# Changing an antibody Fv against a Marinobacter MaoC-like protein

The target is the MaoC like domain-containing protein from Marinobacter: MTESSIPCEQAFILSQEDFDRFARLSGDHNPIHVDPEFSARTSFGRTVSHGMLLFSVVRSLLAQSWPRSVLKSQSLMFPAPAYAGDTLELVIEETGREGRTLTLTTTITRPDGETCLAGQCELQLSEEEV

The starting antibody Fv, numbered sequentially along each chain: VH: QVQLQQSGPGLVKPSGTLSLTCAVSGASFSFFDEYSWVRQSPGRGLEWIGGIFSSGRAYYSPSLKSRVTMSVDQPKNQFSLHLTSVTAADTAVYYCARRVGPNWYWGQGTLVTVSS VL: DIQLTQSPSSLSVSVGDRVTITCRASQAIYKNLAWYQQKPGKAPKLLLYAASNLQSGVPSRFSGSGSGTDFTLTISSLQPEDFATYYCQHTGYYFFFGGGTKVEIK

Co-folded model of the target and the binder:
């Protein structure tokens, strides 16, 4: 029986400047992320976030919630694109716990309900975090 | 106060290499710090040359990328510009700059003249 | 590559005039456009970013509008200190500048 002390939800917005800066920083300047005219010709119609930029938001919330935990495993899928200016929602849910190993799902959704990040992770908690 | 101090020769021979250095003081380099070089020809407009992060990740204007390289010396808090095969068209005032949000902190500018 | 075309290249105006400068991008760039003021011998100064957001410390007589390909900088009532050259800039993956507009006081 667990009374939650972690943030379960966090809303956030990414801007086109966030996409452009991440492209500059990471070297991943695929035009789908940074070129509005190219992106208008794709089925997305607009520029889309890098998957790793979305994941950085997930990691921030995990680190805030369990600052002394160790990430043991992580899987990620990016089923739908995330667009600049949309209010995205990150939801963390516990799906299992064995000793000091916490299993979580991490999901980011768009305002229309589509999933743009679906992840699972295992955290090794510290004694103080159990 | 963040300050950017430029150094390097103001005269370069045609076909030579233009080399400038920008020293940053009042703040240390961090992984996400973003810098650029911009030039302005006498009587002409501004031209962005390229950018570099403190990590050494550089990216360049497509029109110049075949002749330009940039580098970072993290221990010295310095970054540098090298432009090869210069001609008179490369005569300009060269600025280094640090991008913070939408804004820039500029160096003092260096006039570089390409002449025999 | 994005090309930015500014109009006019220069203009002569009087104190108190309303000044309008345009910038046209060769392809759509959303609102990723900044405006700068540059006085002789000085580095450029940011006026507006994201097409219409006024930078802190910039007088409210400066305003910007536009999205996509067509952008406008407006000075509602020109002051003596506004005599300068104005540049637009695409603030995307690269940082391309327009050709500049010189505003001269008559």
């Amino acid at each position: 029986m667990t009374e939650s002390s972690i943030p379960c939800e966090q809303a956030f917005i990414l801007s086109q400047e966030d996409f452009d800066r991440f492209a500059r920083l990471s070297g991943d300047h695929n035009p789908i992320h940074v070129d509005p005219e190219f992106s208008a010709r794709t089925s997305f119609g607009r520029t889309v976030s890098h998957g790793m930029l979305l994941f950085s938001v997930v990691r921030s919330l995990l680190a805030q919630s369990w600052p002394r935990s160790v990430l043991k495993s992580q899987s990620l899928m990016f089923p739908a694109p995330a667009y600049a200016g949309d209010t995205l929602e990150l939801v963390i849910e516990e799906t299992g716990r064995e000793g000091r190993t916490l299993t979580l799902t991490t999901t980011i959704t768009r305002p229309d309900g589509e999933t743009c990040l679906a992840g699972q992770c295992e955290l090794q908690l510290s004694e103080e975090e159990v | 106060q963040v300050q950017l101090q430029q150094s390097g020769p103001g005269l370069v021979k045609p076909s030579g290499t233009l080399s400038l250095t920008c020293a940053v003081s009042g703040a240390s380099f961090s992984f996400f710090d973003e810098y650029s070089w911009v030039r302005q020809s006498p009587g002409r407009g501004l031209e962005w040359i390229g950018g570099i992060f403190s990590s050494g990740r550089a990216y360049y204007s497509p029109s110049l990328k075949s002749r330009v390289t940039m580098s970072v010396d993290q221990p010295k808090n310095q970054f540098s510009l090298h432009l090869t095969s210069v001609t008179a068209a490369d005569t300009a005032v060269y600025y280094c700059a640090r991008r913070v949000g939408p804004n820039w902190y500029w160096g003092q500018g260096t006039l570089v003249t390409v002449s025999s | 590559d994005i090309q930015l075309t500014q109009s006019p290249s220069s203009l002569s105006v009087s104190v108190g005039d309303r000044v309008t400068i345009t910038c046209r991008a060769s392809q759509a760039i959303y609102k990723n456009l900044a405006w700068y003021q540059q006085k002789p011998g000085k580095a450029p100064k940011l006026l507006l970013y994201a097409a219409s957001n006024l930078q802190s410390g910039v007088p409210s007589r400066f305003s910007g509008s536009g999205s996509g390909t067509d952008f406008t900088l407006t000075i509602s009532s020109l002051q003596p200190e506004d005599f300068a050259t104005y540049y637009c800039q695409h603030t995307g993956y690269y940082f391309f500048f327009g050709g500049g507009t010189k505003v001269e006081i008559k």

All structures and changes in binding here are computed predictions, not laboratory measurements.

1. True or false: with light-chain Y93G, the antibody is predicted to bind less well than the starting design. Result: true, and by a wide margin. In CDR-L3, Y93 rests against target A23, R24, H29 and V34. Glycine has no side chain to cover that patch, and the mutant cannot be placed reliably on the target. The starting design remains the current lead.

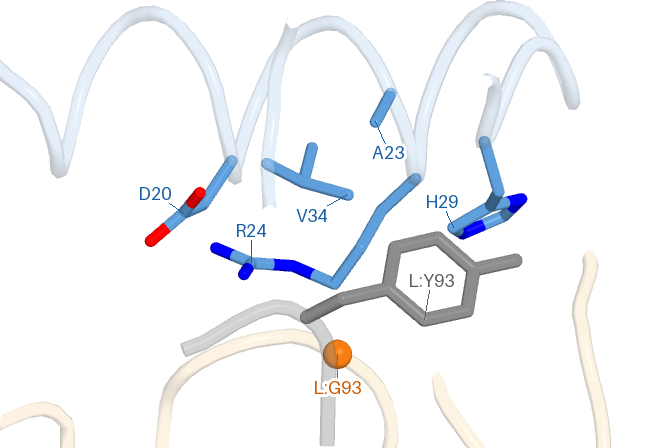
Light-chain Y93G beside target D20, A23, R24, H29 and V34, with the old side chain gray, the new residue orange and the target blue. The close-ups each come from a single predicted structure, whose polar contacts are dashed; a bond that most other predictions lack is treated as absent in the text.

2. Is the heavy-chain F53R mutant predicted to be worse at binding than the current lead? Result: yes, far worse. The ring of F53, in CDR-H2, lies against target R24 and L25. Arginine would put a positive charge beside another arginine and a nonpolar leucine, which may be why no convincing complex emerges.

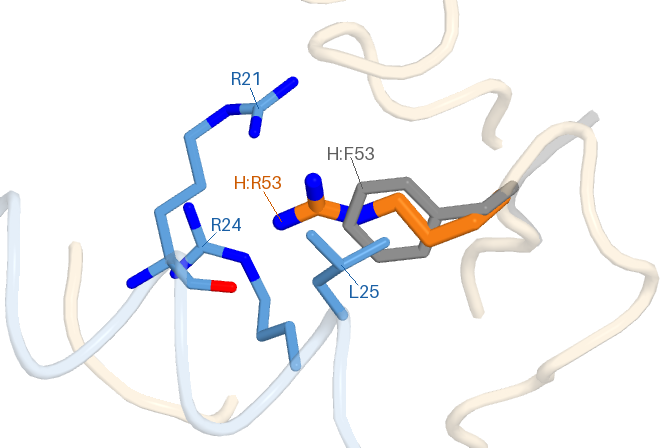
Heavy-chain F53R, laid onto the earlier design's pose, with target R21, R24 and L25.

3. Tag the predicted binding of heavy-chain Y59Q against the current lead: better, worse or tie. Result: worse, by a lot. Y59, also in CDR-H2, leans on target R24, and with glutamine the binding arrangement becomes uncertain. Glutamine can form hydrogen bonds, but it lacks the broad aromatic face that probably supports the target arginine.

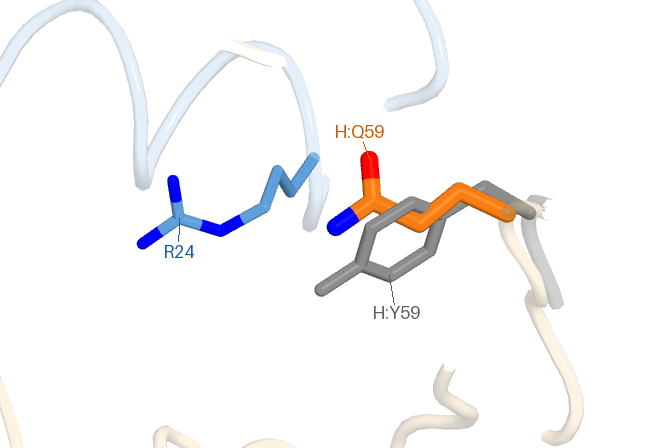
Heavy-chain Y59Q, overlaid on the earlier design's pose, with target R24.

4. True or false: heavy-chain F53D is expected to weaken binding relative to the current lead. Result: true, greatly. Aspartate could in principle pair with target R24, but it gives up the ring that covers R24 and L25, and the mutant finds no dependable fit. Since both charges fare badly here, the position seems to need nonpolar bulk.

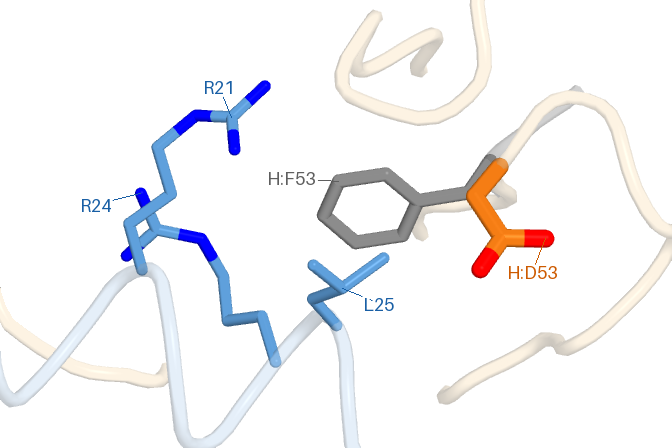
Heavy-chain F53D, laid onto the earlier design's pose, near target R21, R24 and L25.

5. Is light-chain Y93D modelled as a poorer binder than the current lead? Result: yes, it is worse. A short, charged side chain replaces the ring that spans target A23, R24, H29 and V34. The setback is smaller than with glycine, perhaps because the acid complements R24, but the complex is too uncertain to show any such pairing.

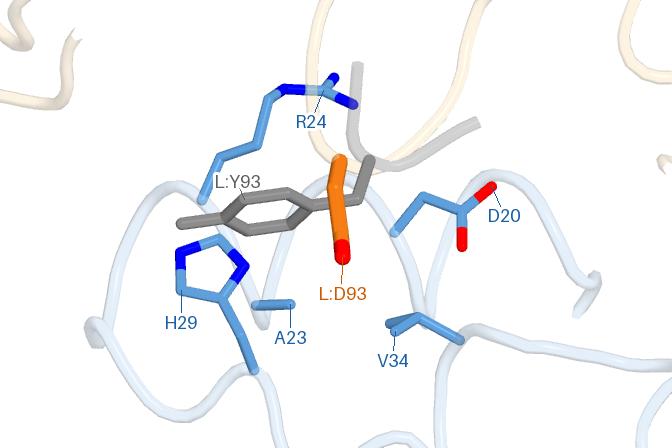
Light-chain Y93D with target D20, A23, R24, H29 and V34.

6. Better, worse or tie: how does light-chain I29L compare with the current lead in predicted binding? Result: tie. I29, in CDR-L1, only grazes target P36, and leucine makes no lasting contact. Exchanging similar nonpolar side chains at the fringe of the site appears to matter little, and the change is not kept.

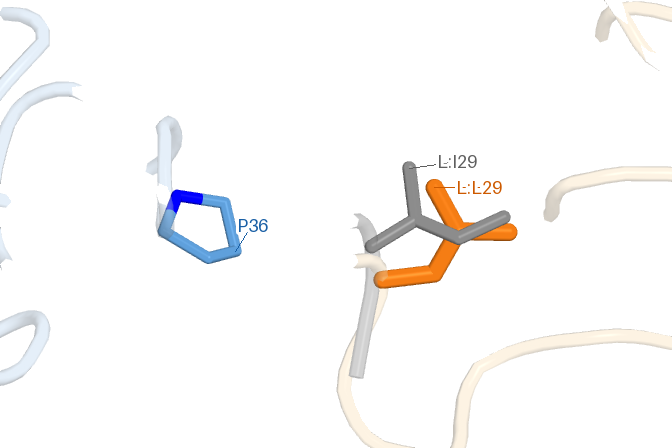
Light-chain I29L near target P36.

7. True or false: with light-chain K31N, predicted binding falls below that of the current lead. Result: false; it improves. Neither lysine nor asparagine at this CDR-L1 position touches the target consistently, so the contacts do not explain the gain. An indirect effect on the loop is possible. This mutant becomes the current lead.

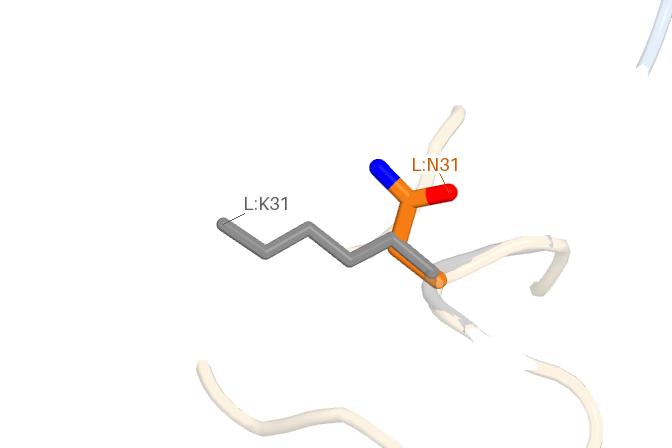
Light-chain K31N, with no target residue close enough to be drawn.

8. Is the mutant combining heavy-chain F32D, heavy-chain R57I and light-chain Y93W predicted to bind worse than the current lead? Result: yes, much worse. In the lead, heavy-chain F32 in CDR-H1 touches target L25 and hydrogen-bonds through its backbone to target R21. Heavy-chain R57 in CDR-H2 bonds to the backbone of target R24, and light-chain Y93 covers the patch from target A23 to V34. The mutant has no trustworthy placement, and no single change can be blamed.

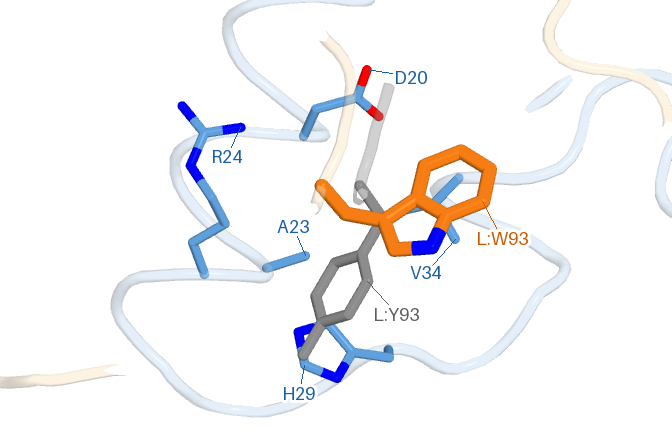
Light-chain Y93W with target D20, A23, R24, H29 and V34.

9. Tag heavy-chain R57S as better, worse or a tie in computed binding against the current lead. Result: far worse. The long arginine reaches out to hydrogen-bond with the backbone of target R24 and lie against G27. Serine is probably too short to do either, and the antibody no longer settles into a clear position.

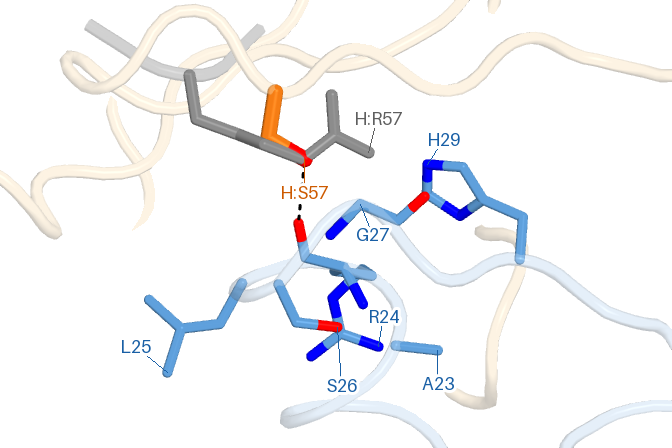
Heavy-chain R57S beside target A23, R24, L25, S26, G27 and H29.

10. True or false: with light-chain Q27K, the antibody is no longer expected to bind as well as the current lead. Result: false; it does about as well. Q27, in CDR-L1, hydrogen-bonds to target D35 and touches E37. Lysine keeps the E37 contact and forms a salt bridge with D35. The cost of taking charged groups out of water may cancel the benefit of pairing them, and the change is set aside.

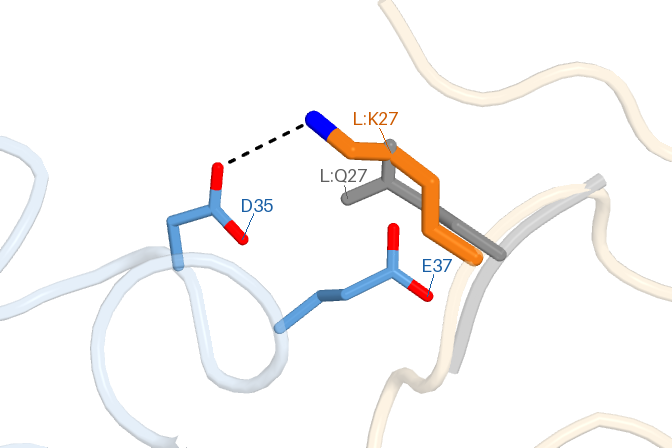
Light-chain Q27K with target D35 and E37.

11. Is the mutant with light-chain N31G, T91I and Y93G worse in predicted binding than the current lead? Result: yes, by a large margin. In the lead, N31 has no stable target contact, T91 in CDR-L3 just brushes target E17 and D20, and Y93 covers target A23, R24, H29 and V34. The mutant yields no reliable complex. Y93G was very damaging alone and could account for this, leaving the effects of the other two unknown.

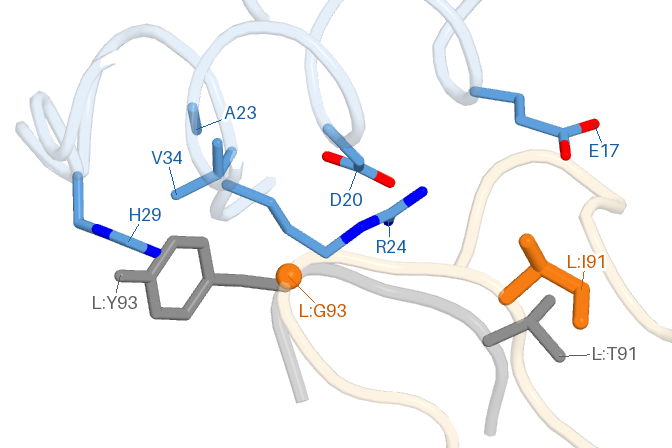
Light-chain Y93G and T91I with target E17, D20, A23, R24, H29 and V34.

12. Which tag fits the modelled binding of light-chain Y30V against the current lead: better, worse or tie? Result: worse. Y30, in CDR-L1, sits against target Q16 and P36 and hydrogen-bonds to the backbone of T47. Valine still touches Q16 and P36, but its side chain cannot make that bond. The bond from light-chain Q27 to target D35 also disappears, so lost polar contacts plausibly explain the decline.

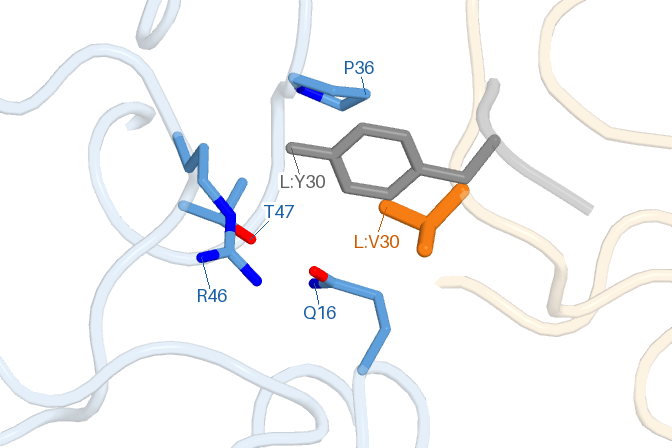
Light-chain Y30V with target Q16, P36, R46 and T47.

13. True or false: light-chain G92H lowers predicted binding compared with the current lead. Result: true, sharply. G92, in CDR-L3, hydrogen-bonds to target R24 through its backbone. With histidine there, no well-defined complex is found. Glycine fits tight spaces and allows unusual backbone angles, so a ring may crowd the site or distort the loop.

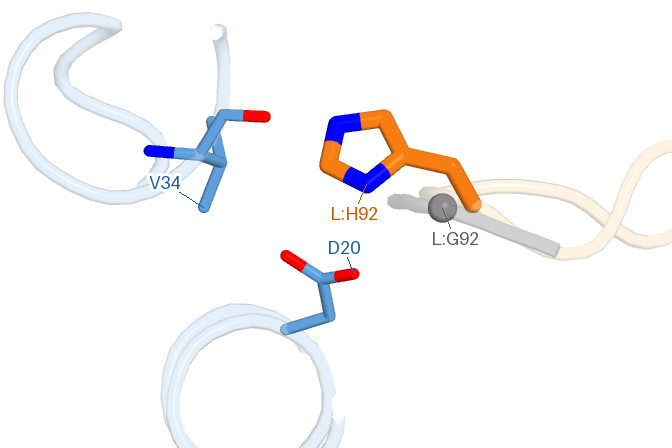
Light-chain G92H near target D20 and V34.

14. Is the mutant with heavy-chain E34D, heavy-chain R57T and light-chain Y30M expected to bind worse than the current lead? Result: yes, far worse. In the lead, heavy-chain E34 in CDR-H1 forms salt bridges with target R21 and R24, while heavy-chain R57 and light-chain Y30 bond to the target backbone. Aspartate and threonine shorten the reach of the first two, and methionine lacks tyrosine's hydroxyl. Any of these could contribute, but the mutant's placement is uncertain and their effects cannot be separated.

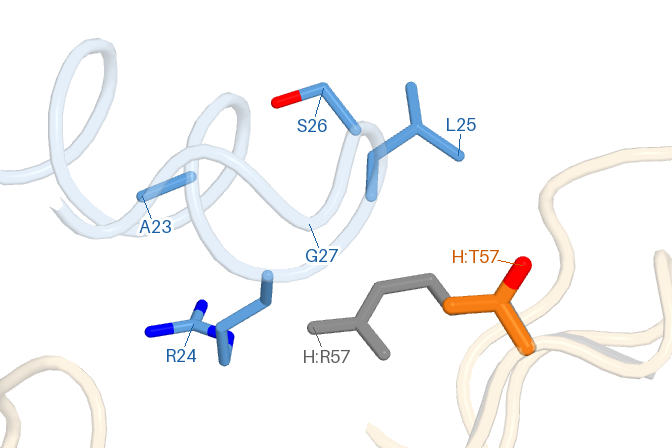
Heavy-chain R57T, overlaid on the earlier design's pose, with target A23, R24, L25, S26 and G27.

15. Tag heavy-chain F32M for predicted binding against the current lead: better, worse or tie. Result: better. Like phenylalanine, methionine rests on target L25 and keeps the backbone hydrogen bond to target R21. Its flexible nonpolar chain may fit the leucine more comfortably, though the unchanged contacts do not establish a reason. F32M joins light-chain K31N in the current lead.

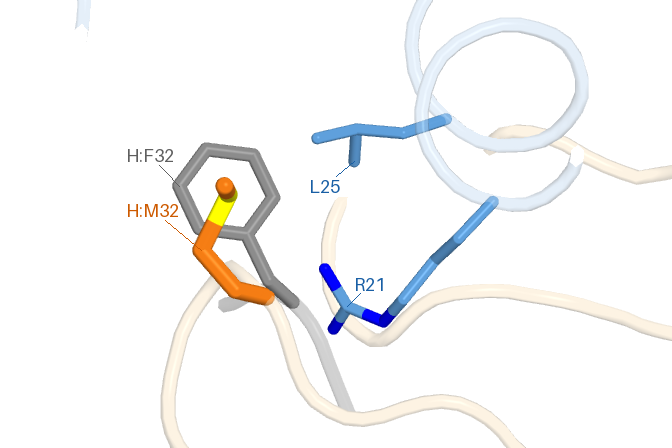
Heavy-chain F32M with target R21 and L25.

16. True or false: with heavy-chain S54T, heavy-chain R99H and light-chain Q27N, the antibody is predicted to bind less well than the current lead. Result: false; it does better. Heavy-chain position 54, in CDR-H2, has no persistent target contact before or after. Heavy-chain R99, in CDR-H3, forms a salt bridge with target E17 but sits near the like charge of target R24, and histidine does neither. Light-chain N27 still touches target E37 but loses the bond to D35.

Elsewhere, heavy-chain F53 gains contact with target R21, light-chain Y93 regains its starting contact with target V34, and light-chain N32 moves its hydrogen bond from target D20 to E17. Relief of repulsion near R24 is a plausible reason for the gain, although no change is tested alone. All three are carried into the current lead.

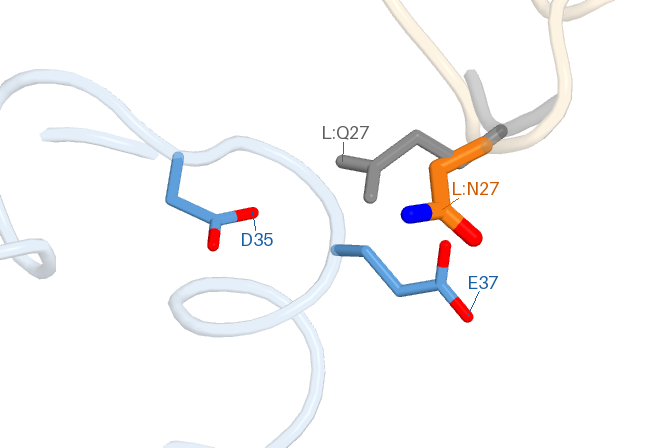
Light-chain Q27N with target D35 and E37.

17. Is light-chain G92S computed to be worse at binding than the current lead? Result: yes, much worse. Serine keeps the backbone bond to target R24, and heavy-chain R57 gains a bond to the backbone of target L25. However, light-chain Y30 and N32 lose their hydrogen bonds to target T47 and E17, and light-chain Y93 loses touch with target V34. Even a small side chain seems to shift the light chain's fit, which agrees with the histidine result. Glycine stays.

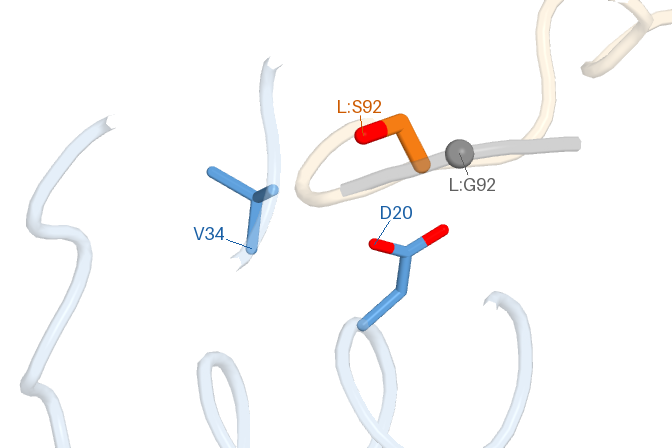
Light-chain G92S near target D20 and V34.

The best design overall is mutant 16, which is predicted to bind far better than the start and has a confidently modelled interface. It carries heavy-chain F32M, S54T and R99H with light-chain Q27N and K31N.

Its sequence: VH: QVQLQQSGPGLVKPSGTLSLTCAVSGASFSFMDEYSWVRQSPGRGLEWIGGIFTSGRAYYSPSLKSRVTMSVDQPKNQFSLHLTSVTAADTAVYYCARHVGPNWYWGQGTLVTVSS VL: DIQLTQSPSSLSVSVGDRVTITCRASNAIYNNLAWYQQKPGKAPKLLLYAASNLQSGVPSRFSGSGSGTDFTLTISSLQPEDFATYYCQHTGYYFFFGGGTKVEIK

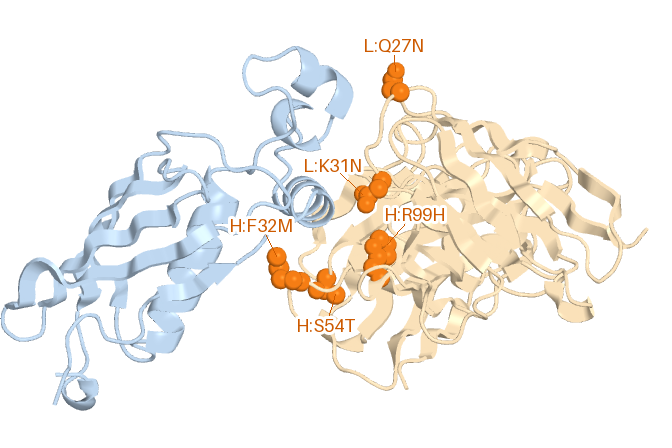
The whole final complex, with the target pale blue, the antibody pale orange and the side chains that differ from the start as orange spheres.

The predictions favor a binder that surrounds target R24. Heavy-chain E34 supplies a negative charge that pairs with both target R21 and R24. Aromatic rings at heavy-chain F53 and Y59 and light-chain Y93 and F95 lie against R24, while Y59 and the backbone of light-chain G92 hydrogen-bond to it. The case for E34 and F95 rests on their contacts, since neither is changed alone.

Around that center, the predictions favor methionine over phenylalanine at heavy-chain 32 and a long arginine at heavy-chain 57, both of which touch target L25 in the final design. Light-chain 30 suits a tyrosine that can reach the backbone of target T47, and light-chain 31 does better with asparagine than lysine. Histidine at heavy-chain 99 is supported only as part of a combination, while light-chain 27 and 29 tolerate the changes tried.

The changes to avoid, by these predictions, are putting a charge at heavy-chain 53, removing the rings at heavy-chain 59 or light-chain 30 and 93, shortening heavy-chain 57, and adding a side chain at light-chain 92.